# Side-chain changes in a nanobody against thioredoxin

Thioredoxin is a small redox protein that reduces disulfide bonds in other proteins. The site considered here consisted mainly of loops, including the one at its active site, bordered by helix and strand residues.

Target sequence: MSFQEPKNLSEFQALINQDKLVIVDFHATWCGPCKLIAPKLKNFAESYTDVVFAKVDVDEVPDVAGEYQVRAMPTIMYFKNGQKLDEVVGANVKSIEDKLKALTA

Starting nanobody sequence: QVQLQESGGGLVQAGGSLRLSCAASGYTSSIDERAWYRQAPGKEREFVAAISKGGSTKYADSVKGRFTISRDNAKNTVYLQMNSLKPEDTAVYYCAAHQIGPDVTVRYWGQGTQVTVSS

Predicted starting complex, target first:
């Protein structure tokens, strides 16, 4: 199971323009809480097979992180058809899955 | 709230040296890592150097051996000593501070200071 890793704003915009739910993990290598949720997100990707999972390293992809003004990590954003539907800021696994359930129901 | 202020930028000839400073103020107690990034015209912002509260350092390959990051915890200030400067080091240099909490990490940015290295 692999996460999509858009490398610039153009690839990111193409990714979120799908007629599928796209969940994006904004993270950084120096972010301890990001590491705590990473295995949980991998498990969700195995359970929610109709959902596109992606991750954006805010240092490797600064144009995307800047476009969405991401300063707090982890930030989980939910997209469909180019529109941001919701977000969770911080390592709150329960909130992340609750929104996955709500948005896939 | 954390405020970061860079200083020490300017114009220098290739082969020369500059020392950048970044003072932090406000709520600084949970800040662990301090870092320098740079952005050249038309390029993405890139990592330069970082130093942990405990003094461990990390450098981009392009600056290893030439740049040294250090910190003075009593003054809440980090420094970037830049030696053997090259025209490709020309950029706006930004300092950053990472405030680490149990559930979230927040990155604060300074306003940037221009470094111009002439041939």
């Amino acid at each position: 199971m692999s996460f999509q890793e858009p490398k610039n704003l153009s690839e990111f915009q193409a990714l979120i323009n799908q007629d599928k739910l796209v969940i994006v993990d904004f993270h950084a290598t120096w972010c301890g809480p990001c590491k705590l949720i990473a295995p949980k997100l991998k498990n969700f990707a195995e359970s929610y097979t109709d959902v596109v999972f992606a991750k954006v390293d805010v240092d490797e992809v600064p144009d995307v992180a800047g476009e969405y003004q991401v300063r707090a990590m982890p930030t989980i954003m939910y997209f469909k058809n180019g529109q941001k539907l919701d977000e969770v800021v911080g390592a709150n696994v329960k909130s992340i899955e609750d929104k996955l359930k709500a948005l896939t129901a | 709230q954390v405020q970061l202020q860079e200083s020490g930028g300017g114009l220098v000839q290739a082969g020369g040296s500059l020392r950048l400073s970044c003072a932090a103020s406000g709520y600084t107690s949970s800040i662990d890592e301090r870092a320098w990034y740079r952005q050249a015209p038309g390029k993405e912002r890139e990592f330069v150097a970082a130093i942990s509260k405990g003094g461990s350092t990390k450098y981009a390959d392009s600056v290893k051996g030439r740049f040294t990051i250090s910190r003075d915890n009593a003054k809440n200030t980090v420094y970037l000593q830049m030696n053997s400067l090259k025209p490709e080091d020309t950029a706006v240099y930004y300092c950053a501070a990472h405030q680490i909490g149990p559930d979230v990490t927040v990155r604060y940015w300074g306003q940037g200071t221009q470094v111009t290295v002439s041939s």

All structures and binding outcomes below were computed predictions, and none was measured experimentally. Residues are numbered sequentially along each chain, not by an antibody scheme.

The starting nanobody met the target through its third hypervariable loop, CDR3, and part of its framework. It served as the first lead, and each variant was built from and compared with the current lead.

## 1. E33V

The predicted effect of E33V was much weaker binding. Glu33, in CDR1, had only grazed target Trp30, and valine made no stable contact with the target. So faint a contact did not explain so large a loss, and Glu33 was kept.

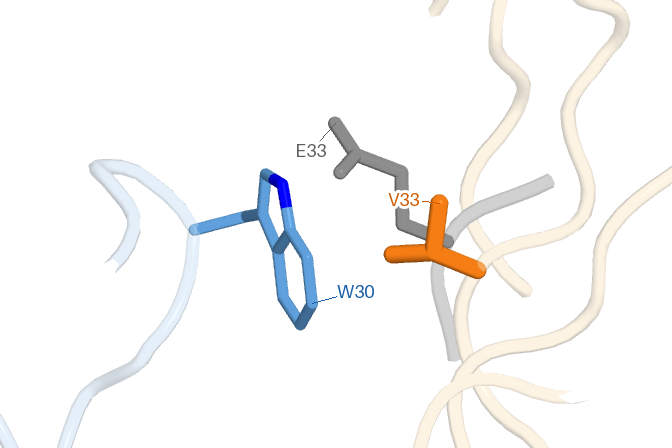
E33V beside target Trp30, with the old side chain gray, the new one orange and the target blue. In every panel, a dashed line is a polar contact in that particular model; the text goes by what most predictions agree on, which may be fewer bonds.

## 2. P102I and R107Q

The P102I/R107Q variant was expected to bind far more weakly than the current lead and was dropped. It could not be placed reliably on the target. In CDR3, Pro102 had merely brushed target Pro33 and Leu36, whereas Arg107 had lain against target Trp30, formed a salt bridge with Asp59 and shared a backbone hydrogen bond with Arg71. Neutral glutamine cannot form that bridge, although losing proline's rigidity may also have mattered.

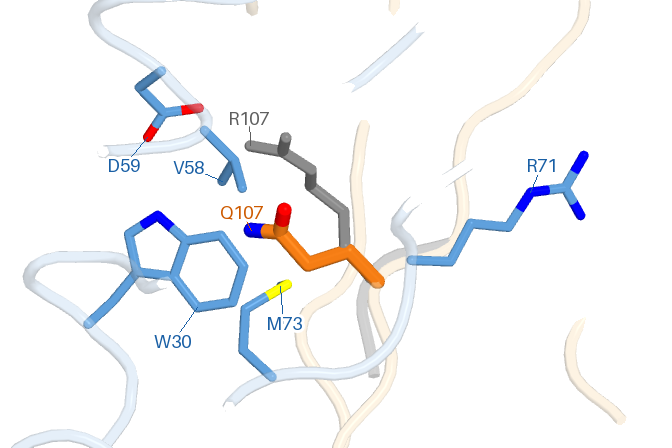
R107Q laid onto the earlier pose, near target Trp30, Asp59 and Arg71.

## 3. D103Y and V104I

Modelling estimated that D103Y with V104I boosted binding, and this variant became the lead. Tyr103 preserved aspartate's backbone hydrogen bond to target Ala91. The longer Ile104 retained contact with target Ala72 and Gly90 and also reached Val89. Added nonpolar contact or the removal of a charge could have helped, but the two were not separated.

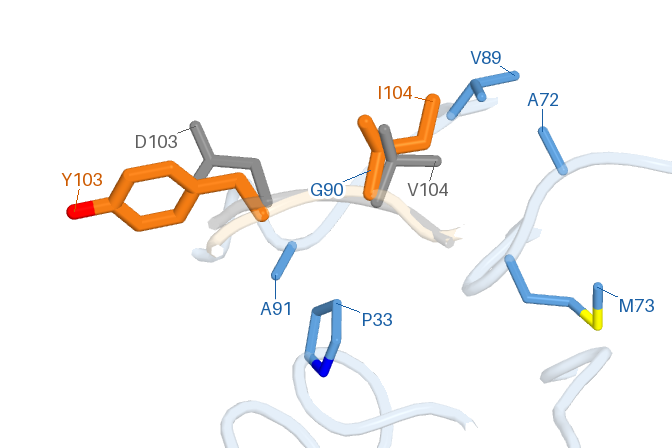
D103Y and V104I with target Ala72, Val89, Gly90 and Ala91.

## 4. Y103S and R107K

Against the current lead, the Y103S/R107K variant was predicted to bind far more weakly. No dependable complex emerged, and neither change was kept. Serine could in principle have retained the backbone bond to target Ala91, while lysine preserved the charge but not the shape that had faced target Asp59 and Trp30.

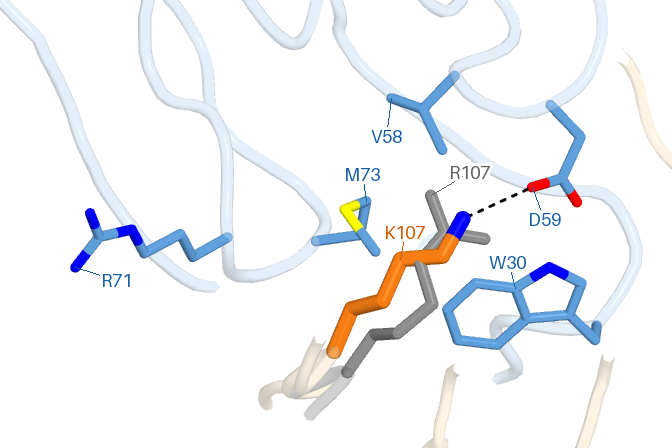
R107K near target Trp30, Asp59 and Arg71.

## 5. I104N and T105I

The computed effect of I104N with T105I was a large loss of binding, so the lead stood. The variant's position on the target was uncertain. Asparagine put a polar amide where Ile104 had met target Ala72, Val89 and Gly90. Isoleucine added bulk where Thr105 had nestled against target Trp30 and Cys31, with its backbone hydrogen-bonded to Met73. Either might have unseated the loop.

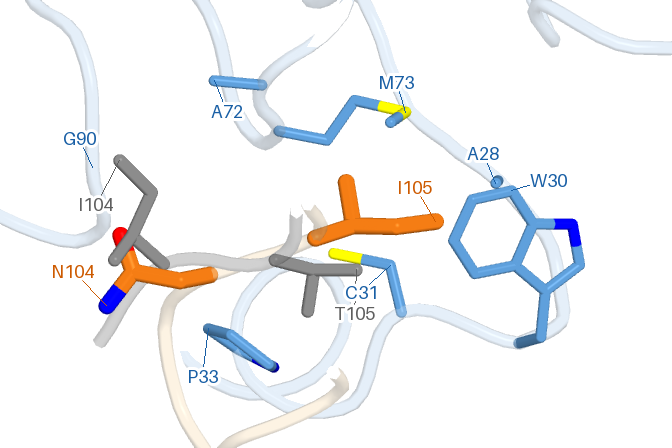
I104N and T105I laid onto the earlier pose, near target Trp30, Cys31 and Ala72.

## 6. Y103W and R107W

The Y103W/R107W variant was expected to show much weaker binding and was set aside. It found no convincing binding geometry. Tryptophan at 107 offered no positive charge to target Asp59, and the bulky rings may have been hard to accommodate at either position.

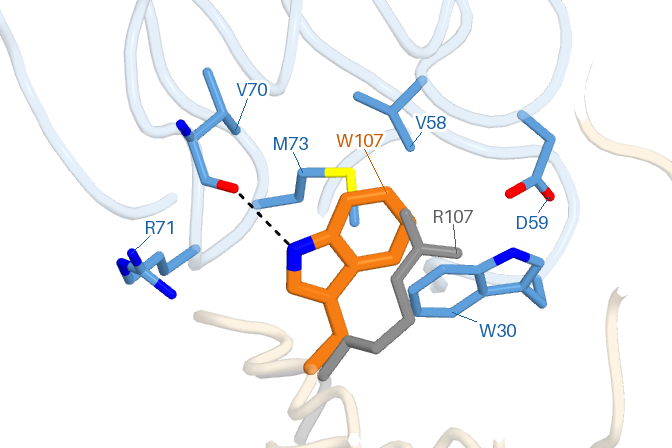
R107W among target Trp30, Asp59, Val70 and Arg71.

## 7. V106I and R107T

Modelling estimated that V106I with R107T sharply diminished binding, leaving the lead unchanged. The bound arrangement was again unresolved. Val106 had only skimmed target Arg71 and Ala72, so suspicion fell on threonine, which is short, uncharged and unable to replace arginine's salt bridge.

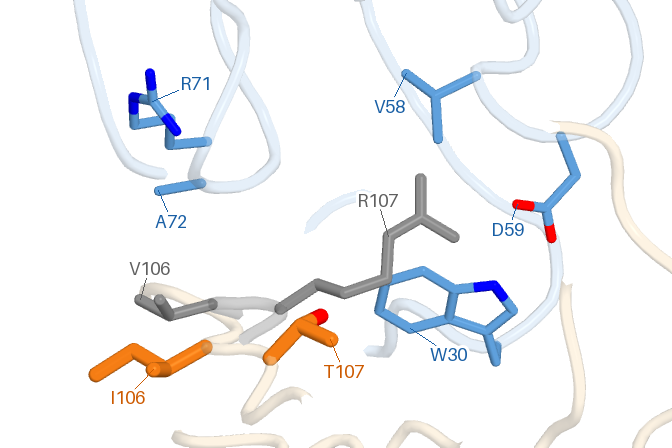
V106I and R107T with target Trp30, Asp59, Arg71 and Ala72.

## 8. R107K

Compared with the current lead, R107K alone was predicted to bind far more weakly. It too lacked a reliable placement, and Arg107 stayed. This single change indicated that positive charge was not enough. Arginine's longer reach and flat guanidinium group probably let it pair with target Asp59 while resting against Trp30.

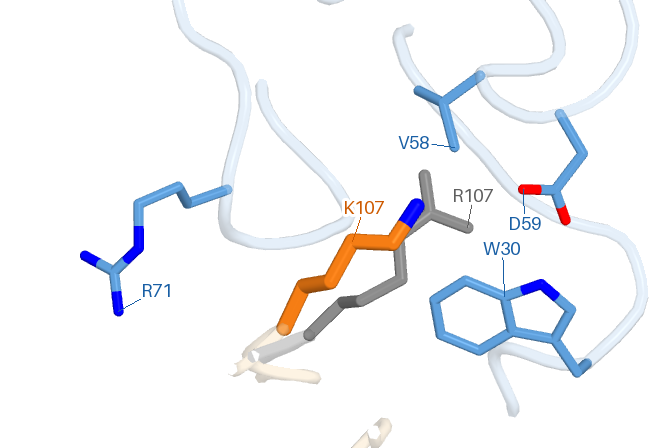
R107K beside target Trp30, Val58, Asp59 and Arg71.

## 9. I104V and T105A

The predicted effect of I104V with T105A was stronger binding, and both changes joined Tyr103 in the lead. The restored Val104 gave up target Val89, while Ala105 kept threonine's contacts with target Trp30, Cys31 and Met73. Elsewhere, Ile100 settled against target Trp30, Val106 met target Ala72, and framework Glu44 gained a hydrogen bond to the backbone of target Asp63. The smaller side chains may have let the loop seat better, though neither change was tested alone.

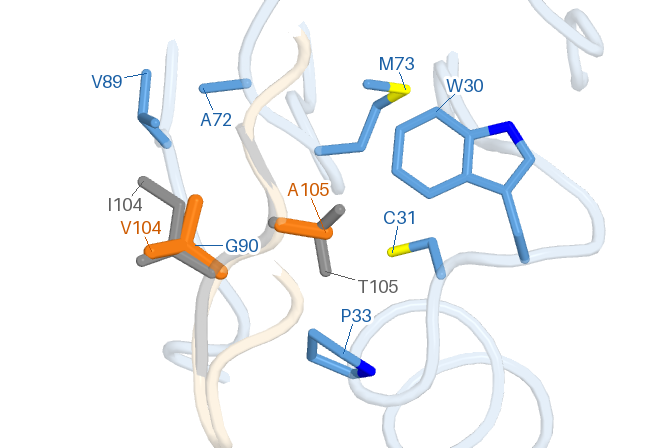
I104V and T105A with target Trp30, Cys31, Met73 and Val89.

## 10. H98P

The H98P variant was expected to bind much more weakly than the current lead and was rejected. Like histidine, proline at this CDR3 position touched target Trp30, but the binder's Glu44 lost its contacts with target Asp63. Proline restricts the backbone and lacks an amide hydrogen, so it may have distorted the base of the loop.

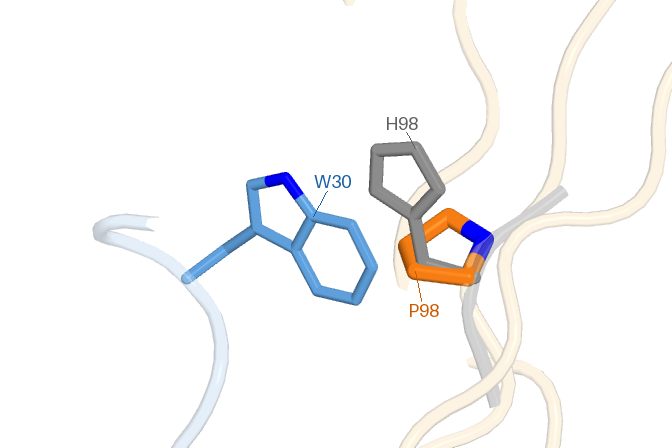
H98P next to target Trp30.

## 11. Y103L and A105L

Modelling estimated that Y103L with A105L greatly reduced binding, and neither was carried forward. Both positions kept their backbone hydrogen bonds, Leu103 added contact with target Ala91, and Leu105 still met target Trp30 and Cys31. The binder's Glu44, however, parted from target Asp63. Extra bulk at 105 may have shifted the nanobody, though the loss of tyrosine could also have contributed.

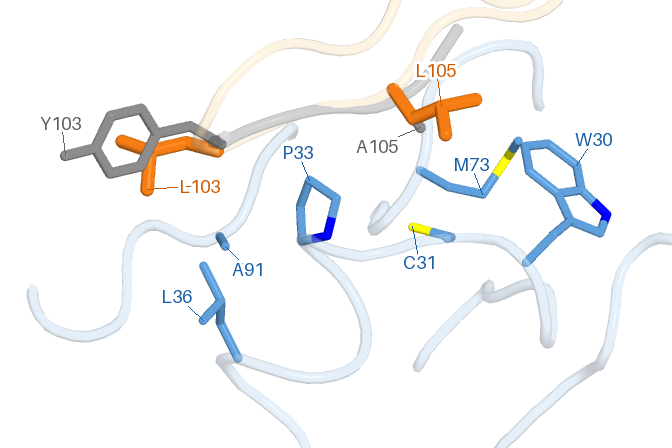
Y103L and A105L near target Trp30, Cys31, Met73 and Ala91.

## 12. A105Y

Set against the current lead, the A105Y variant was predicted to bind far more weakly, so alanine remained. Tyrosine held on to target Trp30 and Met73 but lost Cys31. The binder's Val106 and Tyr108 now leaned on target Arg71, while its Glu44 lost contacts with target Pro62 and Asp63. This redistribution suggested that the ring fitted only by displacing the binder.

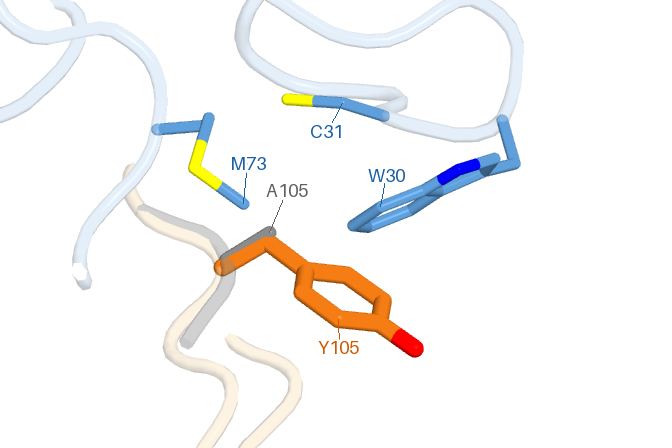
A105Y with target Trp30, Cys31 and Met73.

## 13. H98F

The computed effect of H98F was weaker binding, though less severely so than with proline, and His98 was retained. Phenylalanine still rested on target Trp30, but the binder's Glu44 lost contacts with target Pro62 and Asp63. Since both replacements reached the tryptophan, histidine's particular size or polarity probably mattered beyond that contact.

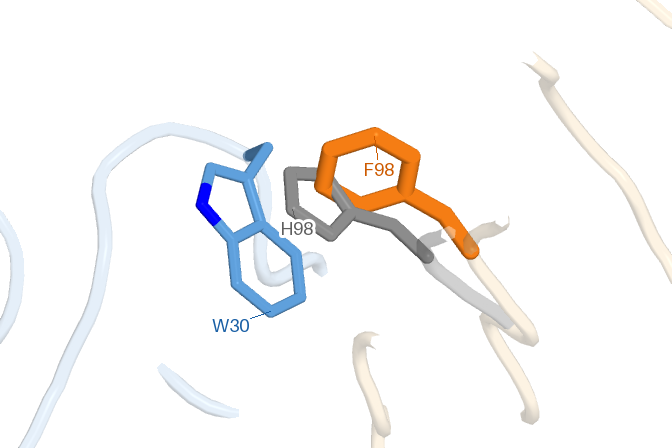
H98F next to target Trp30.

## 14. V106I

The V106I variant was expected to show stronger binding and became the lead. Isoleucine lay against target Ala72 as valine had, and its extra carbon may have covered that nonpolar surface better. The binder's Glu44 lost its hydrogen bond to target Asp63 here too, suggesting that this bond was dispensable. The result also pointed to R107T as the likelier cause of the loss in variant 7.

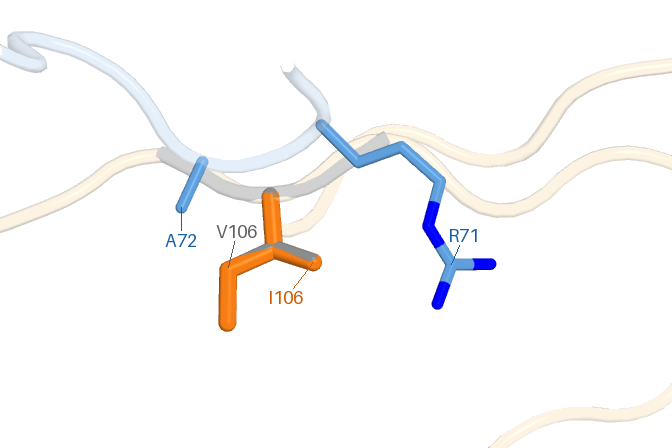
V106I beside target Arg71 and Ala72.

## 15. A105I

Modelling estimated that A105I greatly diminished binding, and the change was discarded. Isoleucine kept alanine's contacts and added target Pro33, but Ile100 left target Trp30 and Glu44 left target Pro62. A larger residue at 105 again appeared to wedge other parts of the interface apart.

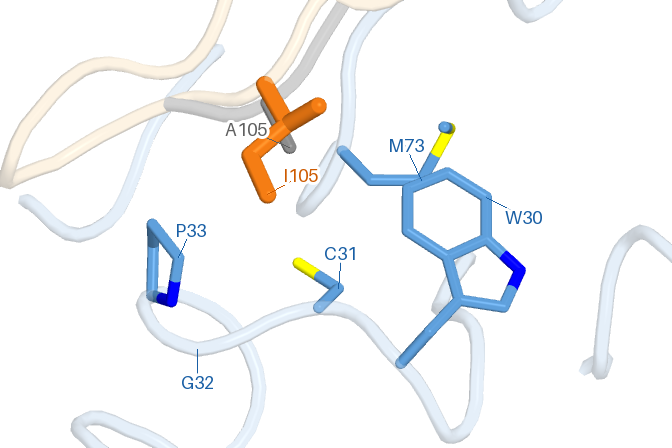
A105I among target Trp30, Cys31, Pro33 and Met73.

## 16. G101Y

The G101Y variant and the current lead were predicted to bind about equally, so Gly101 stayed. Tyrosine, like glycine, only grazed target Pro33, which suggested that its ring found little to engage. The binder's Val104 and Ile106 lost contact with target Ala72 at no evident net cost.

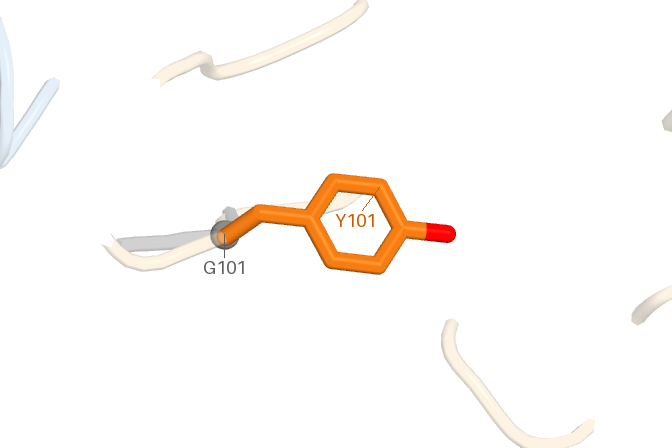
G101Y, with no target residue near enough to be drawn.

## 17. G101L and I106H

The predicted effect of G101L with I106H was weaker binding, and the lead was retained. Leu101 remained at the fringe of target Pro33. His106 traded isoleucine's fit against target Ala72 for glancing contacts with Trp30, Arg71 and Ala72. The binder's Val104 also lost that alanine, while its Glu44 gained contact with target Asp63. Polar histidine was the more plausible cause, but it was not tested alone.

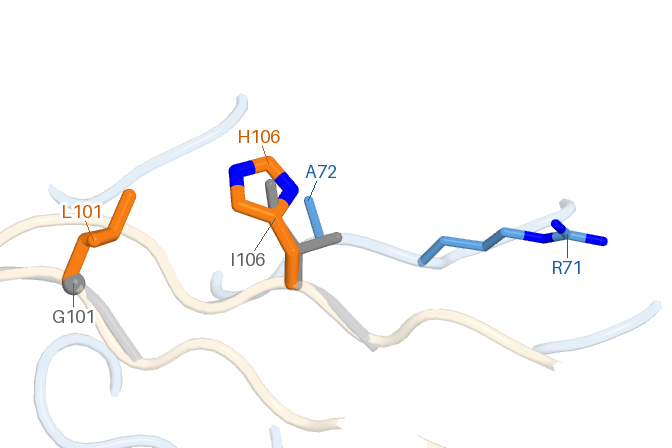
G101L and I106H with target Arg71 and Ala72.

## The final design and what the target favored

Variant 14 was the best design overall. It carried D103Y, T105A and V106I and was predicted to bind far better than the start, with a confidently modelled interface.

Final sequence: QVQLQESGGGLVQAGGSLRLSCAASGYTSSIDERAWYRQAPGKEREFVAAISKGGSTKYADSVKGRFTISRDNAKNTVYLQMNSLKPEDTAVYYCAAHQIGPYVAIRYWGQGTQVTVSS

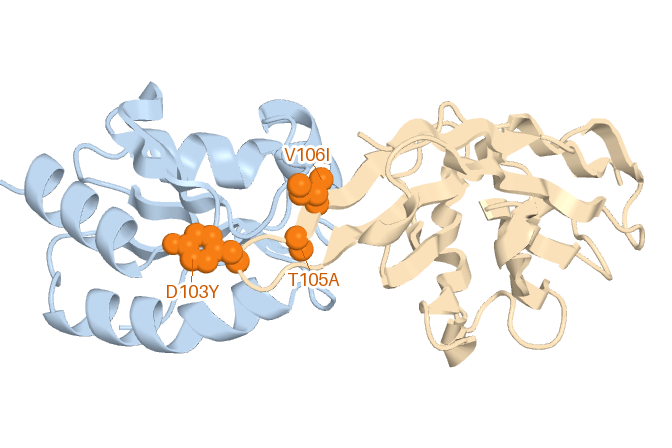
The final complex, with thioredoxin pale blue, the nanobody pale orange and the side chains changed by D103Y, T105A and V106I as orange spheres.

The predictions favored a CDR3 held by backbone hydrogen bonds from positions 103, 105 and 107 to target Ala91, Met73 and Arg71, respectively. Target Trp30 was a hub for the binder's His98, Ile100, Ala105 and Arg107, while framework Glu44 and Trp109 met target Pro62 and Arg71.

The preferred side chains were arginine at 107 to pair with target Asp59, a small residue at 105, histidine at 98, and aliphatic residues beside target Ala72, namely valine or isoleucine at 104 and isoleucine at 106. Tyrosine at 103 accompanied an improvement without being isolated, and position 101 tolerated a large ring without benefit. The predictions argued against replacing Arg107, even with lysine, against enlarging Ala105, and against proline or phenylalanine at 98. More tentatively, because the evidence came from paired changes, they disfavored polar residues at 104 and 106.